# Minibinder page: bacterial GNAT family N-acetyltransferase

The target is a bacterial GNAT family N-acetyltransferase, a member of a large family that moves acetyl groups from acetyl-CoA to other molecules.

Target sequence: MINPLYRVERLRREHNRDNFDSGEPSLNEFLKRFARQNDEKGLGRTYVAVFDENPLEIAGYYTLSSGAVEFEKVLENLPKYPVPIVHLGRLAVSVSAQGFGIGKLLFFDALRRTMNVAGEIGVFAVEVYTLNQSAKEFYLKYGFAELTDDEFHLYLPMKKLRKLFENE

The starting design is a 76-residue helical minibinder.

Starting design: MRKLSEKEQEELKERIIKYIKENRGNFDEDEQEMLDLLIEKIKNLKDLPSGVMAQYASPVGLEIYKKIRKEIEEEN

In silico complex, binder last:
């Protein structure tokens, strides 16, 4: 069996959103009903992992948007104004595609895209609100840390993010 | 750093569900549908991670979460 090749690309009208099933109805409904609308309005970007063999079938997706966090929530001595961040809003993998490393593929694609954006505008960190303890442990493994307001609210400073891509 | 107790987690879930139901008229139809799915998810969880509110019903879900959590923290 040849391992499937996946690529990550921006969500397009032609992608089949209707049959996507992550096992979480709310994440399915976002992709089905709101993802393209938000993208068109500039409220967030949705990126999808697709199979080379069936390039309209979505194996998983994530969302990115810009944002800010209050400086008090960061355990660092920062200027007293909103701290610019990239928000990793959602990350979902189709049940049929689980076990193929799609979640990790999407995660690193999101970080690399954030690194590219941070080369053009000020971005201190990527932030995420995690769905559960298991997801939190995944992010902690890659150097994310808790913000001070909420144990499931995590961030990765750009300095640490860039280090993940050193020595590729 | 800031972790809610088991009692605070139950209070959080109860207050969020109550808030959504009492303020239903303040949400548009799409928000109401997403919040209904959220309520069903919350009922099945022992603890409520902020990511459930943020990812399943953003932006309105996260704002509700922050509001109710702050109220609970200030009471304790």
């Amino acid at each position: 069996m040849i391992n499937p090749l996946y690529r990550v690309e921006r969500l397009r009208r032609e992608h089949n959103r209707d049959n996507f099933d992550s096992g979480e109805p709310s994440l399915n409904e976002f992709l089905k009903r709101f993802a393209r609308q938000n993208d068109e309005k500039g409220l967030g970007r949705t990126y999808v992992a697709v199979f080379d063999e069936n390039p309209l079938e979505i194996a998983g997706y994530y969302t990115l948007s810009s944002g800010a966090v209050e400086f008090e929530k960061v355990l660092e001595n920062l200027p007293k104004y909103p701290v610019p961040i990239v928000h990793l809003g959602r990350l979902a993998v189709s049940v049929s595609a689980q076990g193929f490393g799609i979640g990790k593929l999407l995660f690193f694609d999101a970080l690399r895209r954030t690194m590219n954006v941070a080369g053009e505008i000020g971005v201190f960190a990527v932030e995420v609100y995690t769905l559960n303890q298991s997801a939190k442990e995944f992010y902690l493994k890659y150097g994310f840390a808790e913000l001070t307001d909420d144990e499931f609210h995590l961030y990765l400073p750009m300095k640490k993010l860039r280090k993940l891509f050193e020595n590729e | 750093m800031r972790k809610l107790s088991e009692k605070e987690q139950e209070e959080l879930k109860e207050r969020i569900i109550k808030y959504i139901k009492e303020n239903r008229g303040n949400f548009d139809e799409d928000e109401q549908e997403m919040l209904d799915l959220l309520i069903e998810k919350i009922k099945n969880l022992k603890d409520l991670p902020s990511g459930v509110m943020a990812q399943y019903a953003s932006p309105v879900g996260l704002e509700i979460y922050k509001k109710i959590r702050k109220e609970i923290e200030e009471e304790n």

All structures here, and every gain, loss or tie in binding, are computed estimates, not measurements.

In the starting model, helix 2 of the binder lay along a helical face of the target. There the binder's Asp30 and Glu33 formed salt bridges with the target's Arg33, Met34 and Leu37 rested against Phe34 and Glu29, and Lys41 paired with Glu24. Helix 3 ran beside the target's strand residues: Gly51 met Thr130 backbone to backbone, Gln55 bonded with Arg90 and Tyr129, and Tyr56 covered Ser26, Leu27 and Leu131. Helix 4 placed Leu62 against Tyr129 and Arg69 beside Asp150. Near the start of the chain, Lys3 lay against Glu151.

Each design below was built on the running best at that point.

1. The first design combined S50L, S58G and L62V, and it was predicted to impair binding severely, so the starting design stayed the running best. Ser50, on helix 3, had touched Tyr129 and hydrogen-bonded to Asp150 of the target; Leu62, on helix 4, had lain against Tyr129; Ser58, in a loop, had only grazed Arg90. The new model gave no dependable placement. Leucine cannot replace serine's hydrogen bond, which may have contributed, but the three changes were not separated.

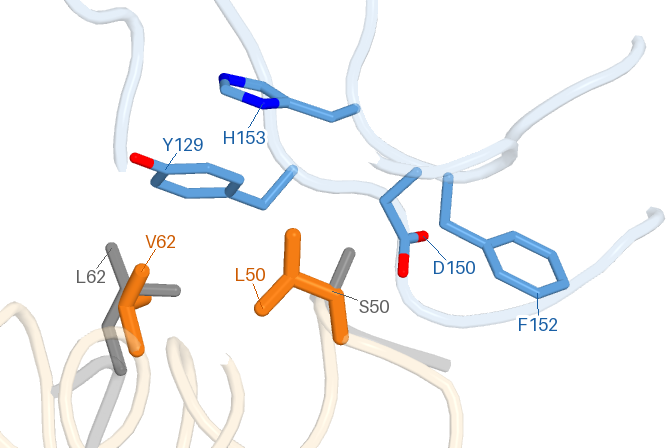
Close-up of S50L and L62V near the target's Tyr129, Asp150, Phe152 and His153, with the old side chain gray, the new one orange and the target's residues blue. Throughout, dashed lines are the polar contacts of just the one model drawn; the text goes by what most predictions agree on, which may be fewer bonds.

2. The second design carried R2K and K3R, in the loop at the start of the binder. It was predicted to improve binding and became the running best. Lys3 had only lain against the target's Glu151; Arg3 formed salt bridges with both Glu146 and Glu151, despite sitting near the like-charged Lys136. Residue 2 made only slight contact before and after. The likely reason is arginine's broad, positive end group, which suits a cluster of acids, though the pair was tested together.

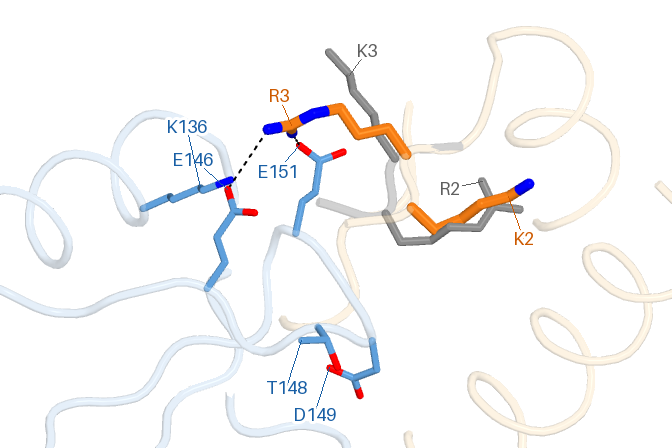
Close-up of R2K and K3R near the target's Lys136, Glu146, Thr148, Asp149 and Glu151.

3. Next came G51E, Y56E and L62F together, a design predicted to impair binding drastically; it was set aside. Gly51 had shared a backbone-to-backbone hydrogen bond with the target's Thr130, while Tyr56 had bonded to Glu24 and covered Ser26, Leu27 and Leu131. No trustworthy arrangement came out of the new model. One plausible problem is Glu56, which would bring a negative charge towards the target's own Glu24. The effect of each change remains unknown.

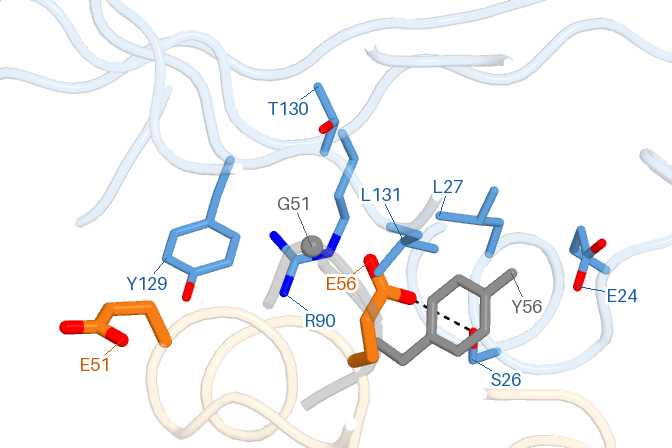
Close-up of Y56E and G51E near the target's Glu24, Ser26, Leu27, Arg90, Tyr129, Thr130 and Leu131.

4. Q55N and L62K made up the fourth design. Binding was again predicted to be greatly impaired, and the running best was unchanged. The side chain of Gln55 had hydrogen-bonded to the backbone of the target's Tyr129, and its backbone to Arg90; Leu62 had lain against Tyr129. The modelled complex was too uncertain to show replacement contacts. Asparagine is shorter than glutamine, and lysine puts a charge where a greasy side chain had been, so either change may have hurt.

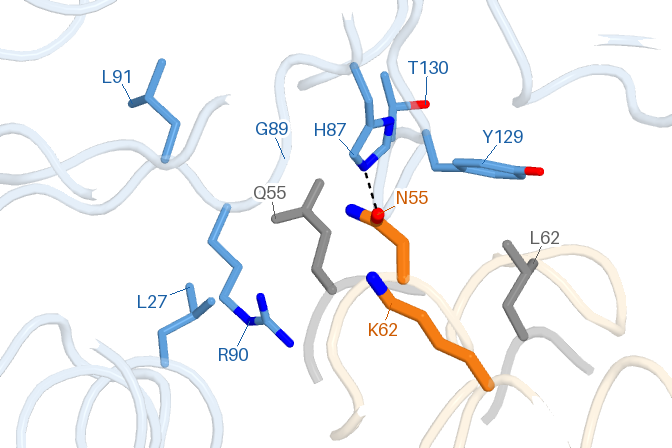
Close-up of Q55N and L62K near the target's Leu27, His87, Gly89, Arg90, Leu91, Tyr129 and Thr130.

5. The fifth design brought together D30W, G51L and Q55M, and was predicted to impair binding by a wide margin. It was not kept. On helix 2, Asp30 had formed a salt bridge with the target's Arg33. In the new model the binder sat elsewhere: Trp30 merely brushed Ile2 of the target, and Leu51 and Met55 had no lasting contact. Tryptophan has no negative charge to offer Arg33, a probable part of the loss, but the shared result cannot be divided.

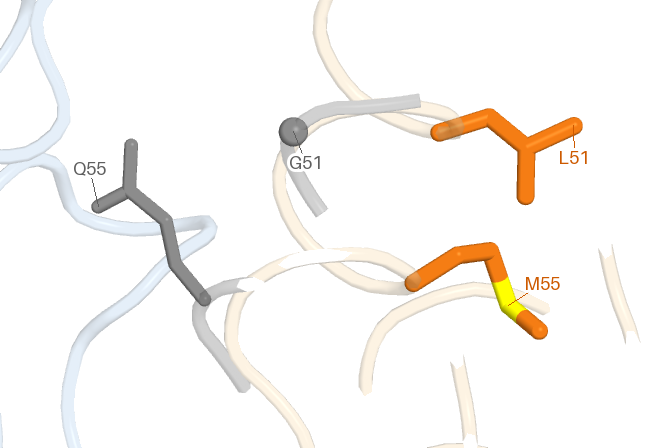
Close-up of Q55M and G51L, with the old binder laid onto the new pose; no target residue is close enough to be drawn.

6. A single change, L62I, was predicted to impair binding, plainly but less drastically than the designs before it that failed, and was dropped. Ile62 still lay against the target's Tyr129. Elsewhere, Met34 gained Ser26, while Met1 lost Thr148 and Tyr56 lost Leu27 and Leu131. Isoleucine matches leucine in size and greasiness but not in shape, which may have nudged the neighboring contacts.

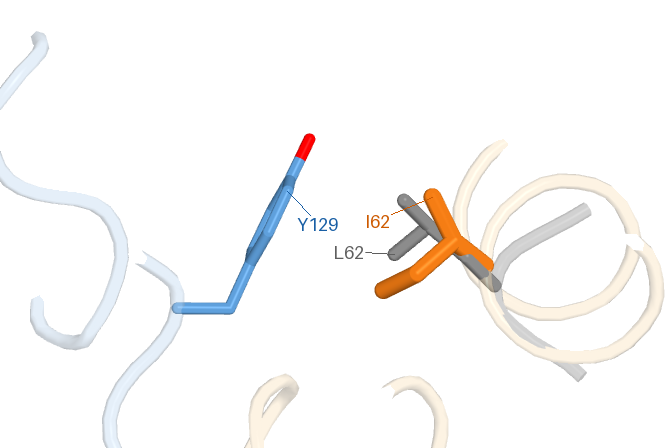
Close-up of L62I near the target's Tyr129.

7. S58G, tested alone, was predicted to improve binding and was carried forward. The loop residue barely reached the target's Arg90 either way, and Tyr65 even lost its hydrogen bond to Asp150, so the contacts do not explain the gain. Glycine gives a loop more freedom, which might help the binder hold its shape. The same change had appeared in the first design, so its companions there are the likelier source of that failure.

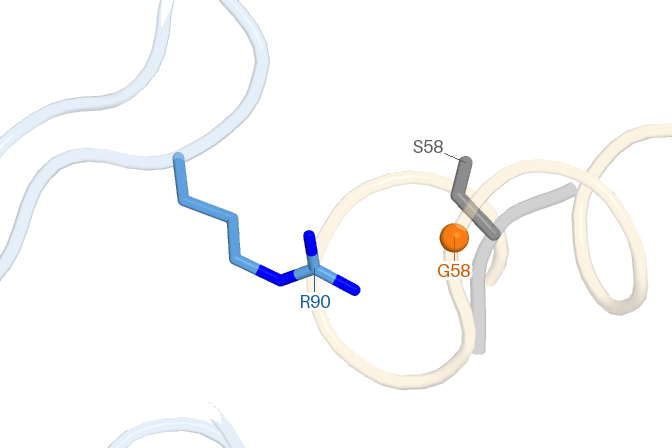
Close-up of S58G near the target's Arg90.

8. G51W and V52W put two tryptophans side by side on helix 3, and the design was predicted to impair binding severely; the running best stood. Gly51 had met Thr130 of the target through its backbone, and Val52 had lain against Leu131. The model found no reliable position for the variant. Two such large side chains probably could not fit where glycine and valine had been, though which did more harm is unclear.

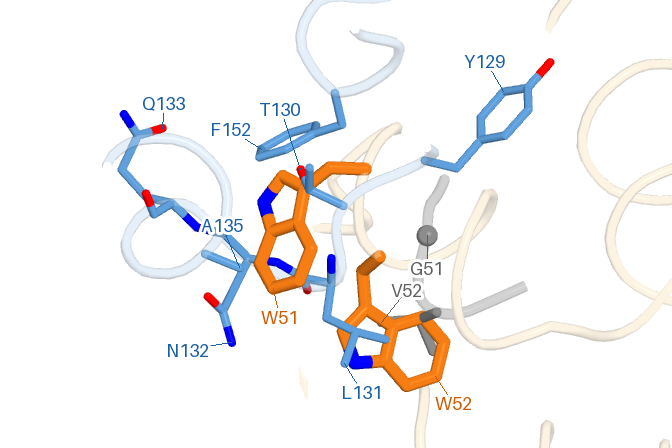
Close-up of G51W and V52W, the variant laid onto the earlier design's pose, near the target's Tyr129, Thr130, Leu131, Asn132, Gln133, Ala135 and Phe152.

9. With K41N on helix 2 and P49L in the loop before helix 3, binding was predicted to be heavily impaired, and the design was rejected. Lys41 had paired with the target's Glu24; Asn41, which is uncharged, touched Pro25 instead. Leu49 kept Phe152 but lost Leu131 and Asn132. Arg3 also lost its salt bridge with Glu146. Losing the positive charge opposite Glu24 offers a partial explanation, with P49L possibly sharing the blame.

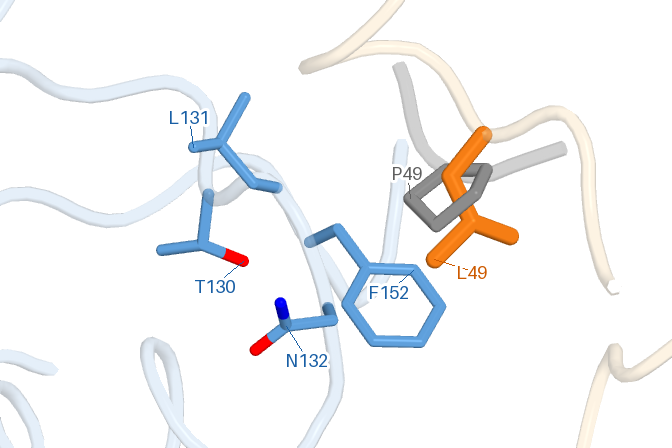
Close-up of P49L near the target's Thr130, Leu131, Asn132 and Phe152.

10. Q55E, Y56T and Y65T formed the tenth design, predicted to impair binding strongly and left behind. Gln55 had bonded with Arg90 and Tyr129 of the target, Tyr56 had reached Glu24 and covered its greasy neighbors, and Tyr65 had only grazed Asp150. No clear binding arrangement emerged. Threonine is much smaller than tyrosine and has no ring, so Thr56 would be expected to cover less, but the changes were never tested apart.

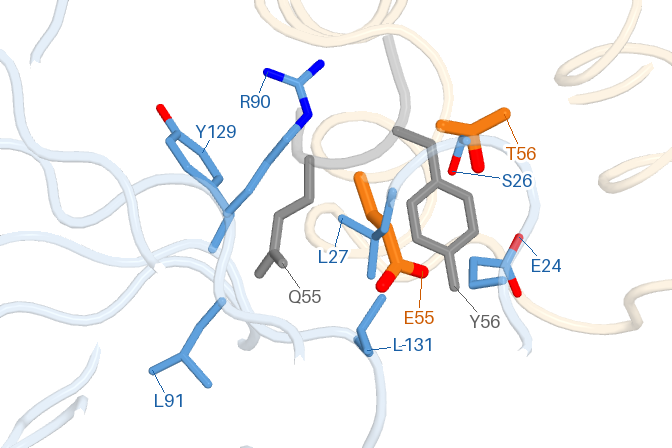
Close-up of Q55E and Y56T near the target's Glu24, Ser26, Leu27, Arg90, Leu91, Tyr129 and Leu131.

11. M34V, made alone on helix 2, was predicted to impair binding sharply and was discarded. Yet Val34 still rested against the target's Phe34, just as Met34 had. Valine is shorter and may fill the space less well, but the recorded contacts do not account for so large a drop.

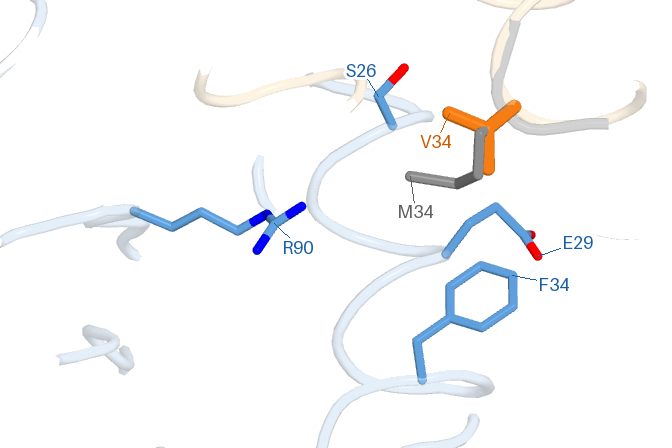
Close-up of M34V near the target's Ser26, Glu29, Phe34 and Arg90.

12. E11I, on helix 1, was predicted to leave binding essentially unchanged, and was not adopted. Neither Glu11 nor Ile11 had a steady contact with the target, which fits the flat result.

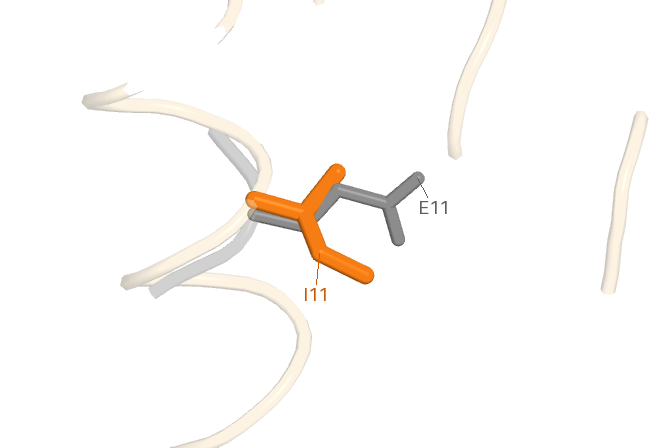
Close-up of E11I; no target residue is close enough to be drawn.

13. The next design joined S50W, L62A and R69Y. Its binding was predicted to be badly impaired, and the running best remained in place. Ser50 and Arg69 had both engaged the target's Asp150, the second through a salt bridge, and Leu62 had covered Tyr129. The model offered no firm placement for the new side chains. Tyrosine lacks the positive charge that had paired with Asp150, one likely cost among three untested separately.

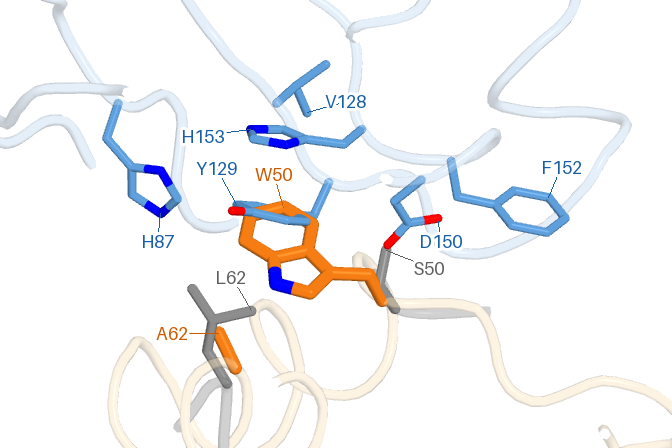
Close-up of S50W and L62A, the variant laid onto the earlier design's pose, near the target's His87, Val128, Tyr129, Asp150, Phe152 and His153.

14. K2R, M34L and Q55M together were predicted to impair binding greatly, so none was retained. Lys2 had by now formed a salt bridge with the target's Glu146, whereas Arg2 had no steady contact. Leu34 still touched Phe34. Met55 kept its backbone bond to Arg90 but lost the side-chain bond to Tyr129's backbone. Methionine's greasy side chain is a poor substitute for glutamine's there, a likely factor alongside the loss at residue 2.

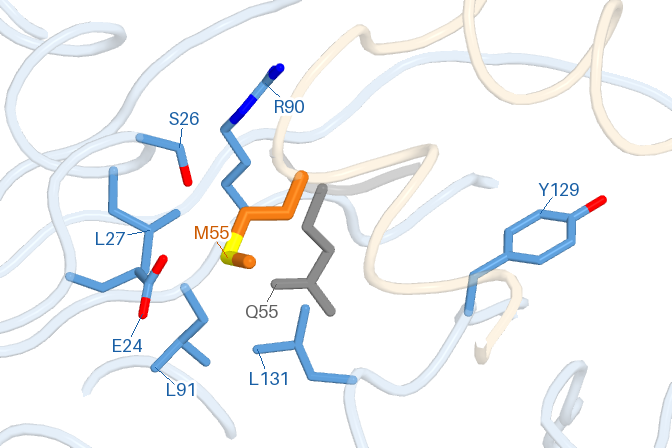
Close-up of Q55M near the target's Glu24, Ser26, Leu27, Arg90, Leu91, Tyr129 and Leu131.

15. E11I returned here with K21E and R69K, and the combination was predicted to improve binding, becoming the running best. Residues 11 and 21 had no steady target contact before or after. Lys69 kept the salt bridge with the target's Asp150 and added a side-chain hydrogen bond to the backbone of Asp149. That extra bond may have helped, but R69K was not tested alone.

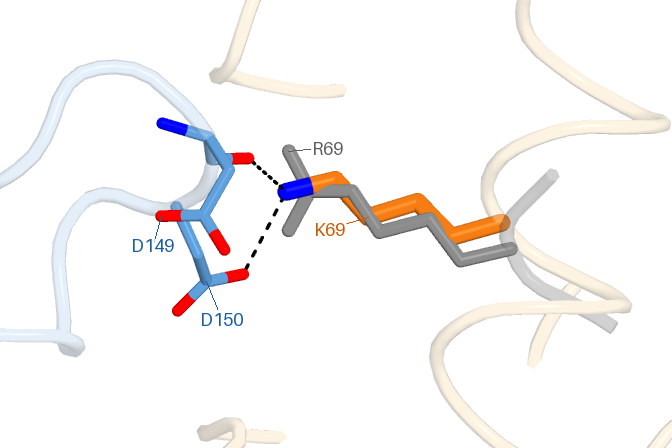
Close-up of R69K near the target's Asp149 and Asp150.

16. M34V came back, now with K66N on helix 4, and this time binding was predicted to be about the same; the running best was kept. Val34 held Phe34 of the target but lost Ser26. Asn66 removed a positive charge that had sat near the target's Lys73, which may have offset some loss. The altered background could equally explain why M34V looked harmless here and harmful before.

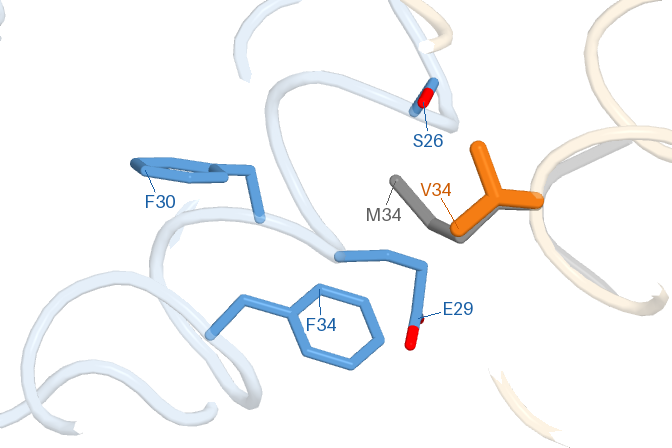
Close-up of M34V near the target's Ser26, Glu29, Phe30 and Phe34.

17. R3K and A57E made up the seventeenth design, predicted to impair binding severely and not carried forward. Arg3 had bridged Glu146 and Glu151 of the target; Lys3 only skimmed Glu151. Residue 57 hardly met Arg90 in either form. Lysine keeps the charge but has a smaller end group, a plausible reason for the lost bridges, although A57E may also have contributed.

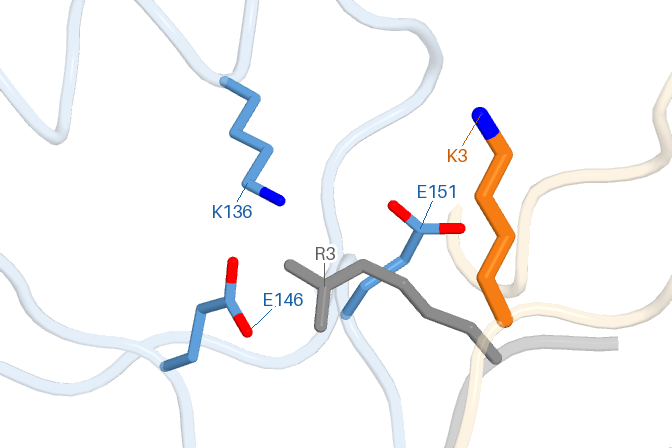
Close-up of R3K near the target's Lys136, Glu146 and Glu151.

The overall best was therefore the fifteenth design, predicted to bind far better than the starting one. It differs by R2K, K3R, E11I, K21E, S58G and R69K.

Final design: MKRLSEKEQEILKERIIKYIEENRGNFDEDEQEMLDLLIEKIKNLKDLPSGVMAQYAGPVGLEIYKKIKKEIEEEN

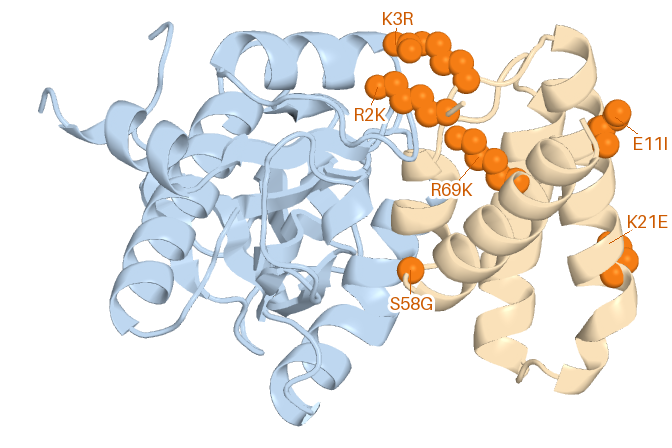
The whole final complex, target pale blue and binder pale orange, with the side chains that differ from the start as orange spheres.

## What this target wants from a binder

The predictions favor matching charges around the edge. The target's acidic group, Glu146, Asp149, Asp150 and Glu151, was met by positive side chains at binder positions 2, 3 and 69. Arginine looked better than lysine at 3, though always alongside another change, while lysine served well at 2 and 69. On helix 2, Asp30 and Glu33 answer the target's Arg33, and Lys41 answers Glu24.

The middle favors close fit. Leu62 against Tyr129 is the best-supported choice, since even isoleucine alone was predicted to be worse. Gly51, Gln55 and Tyr56 suit a small residue, a polar side chain that can hydrogen-bond, and a large aromatic ring with a polar end. Every replacement tried at these three failed, but always in company, so the evidence is suggestive. The same caution covers Ser50 and Pro49. Met34 is less settled: valine was predicted to be harmful once and neutral once.

Away from the interface there is more freedom. Glycine at loop position 58 was favored on its own, and E11I alone made no difference. The predictions advise against bulk at 51 and 52, lost charge partners at the edge, and acids placed near the target's Glu24.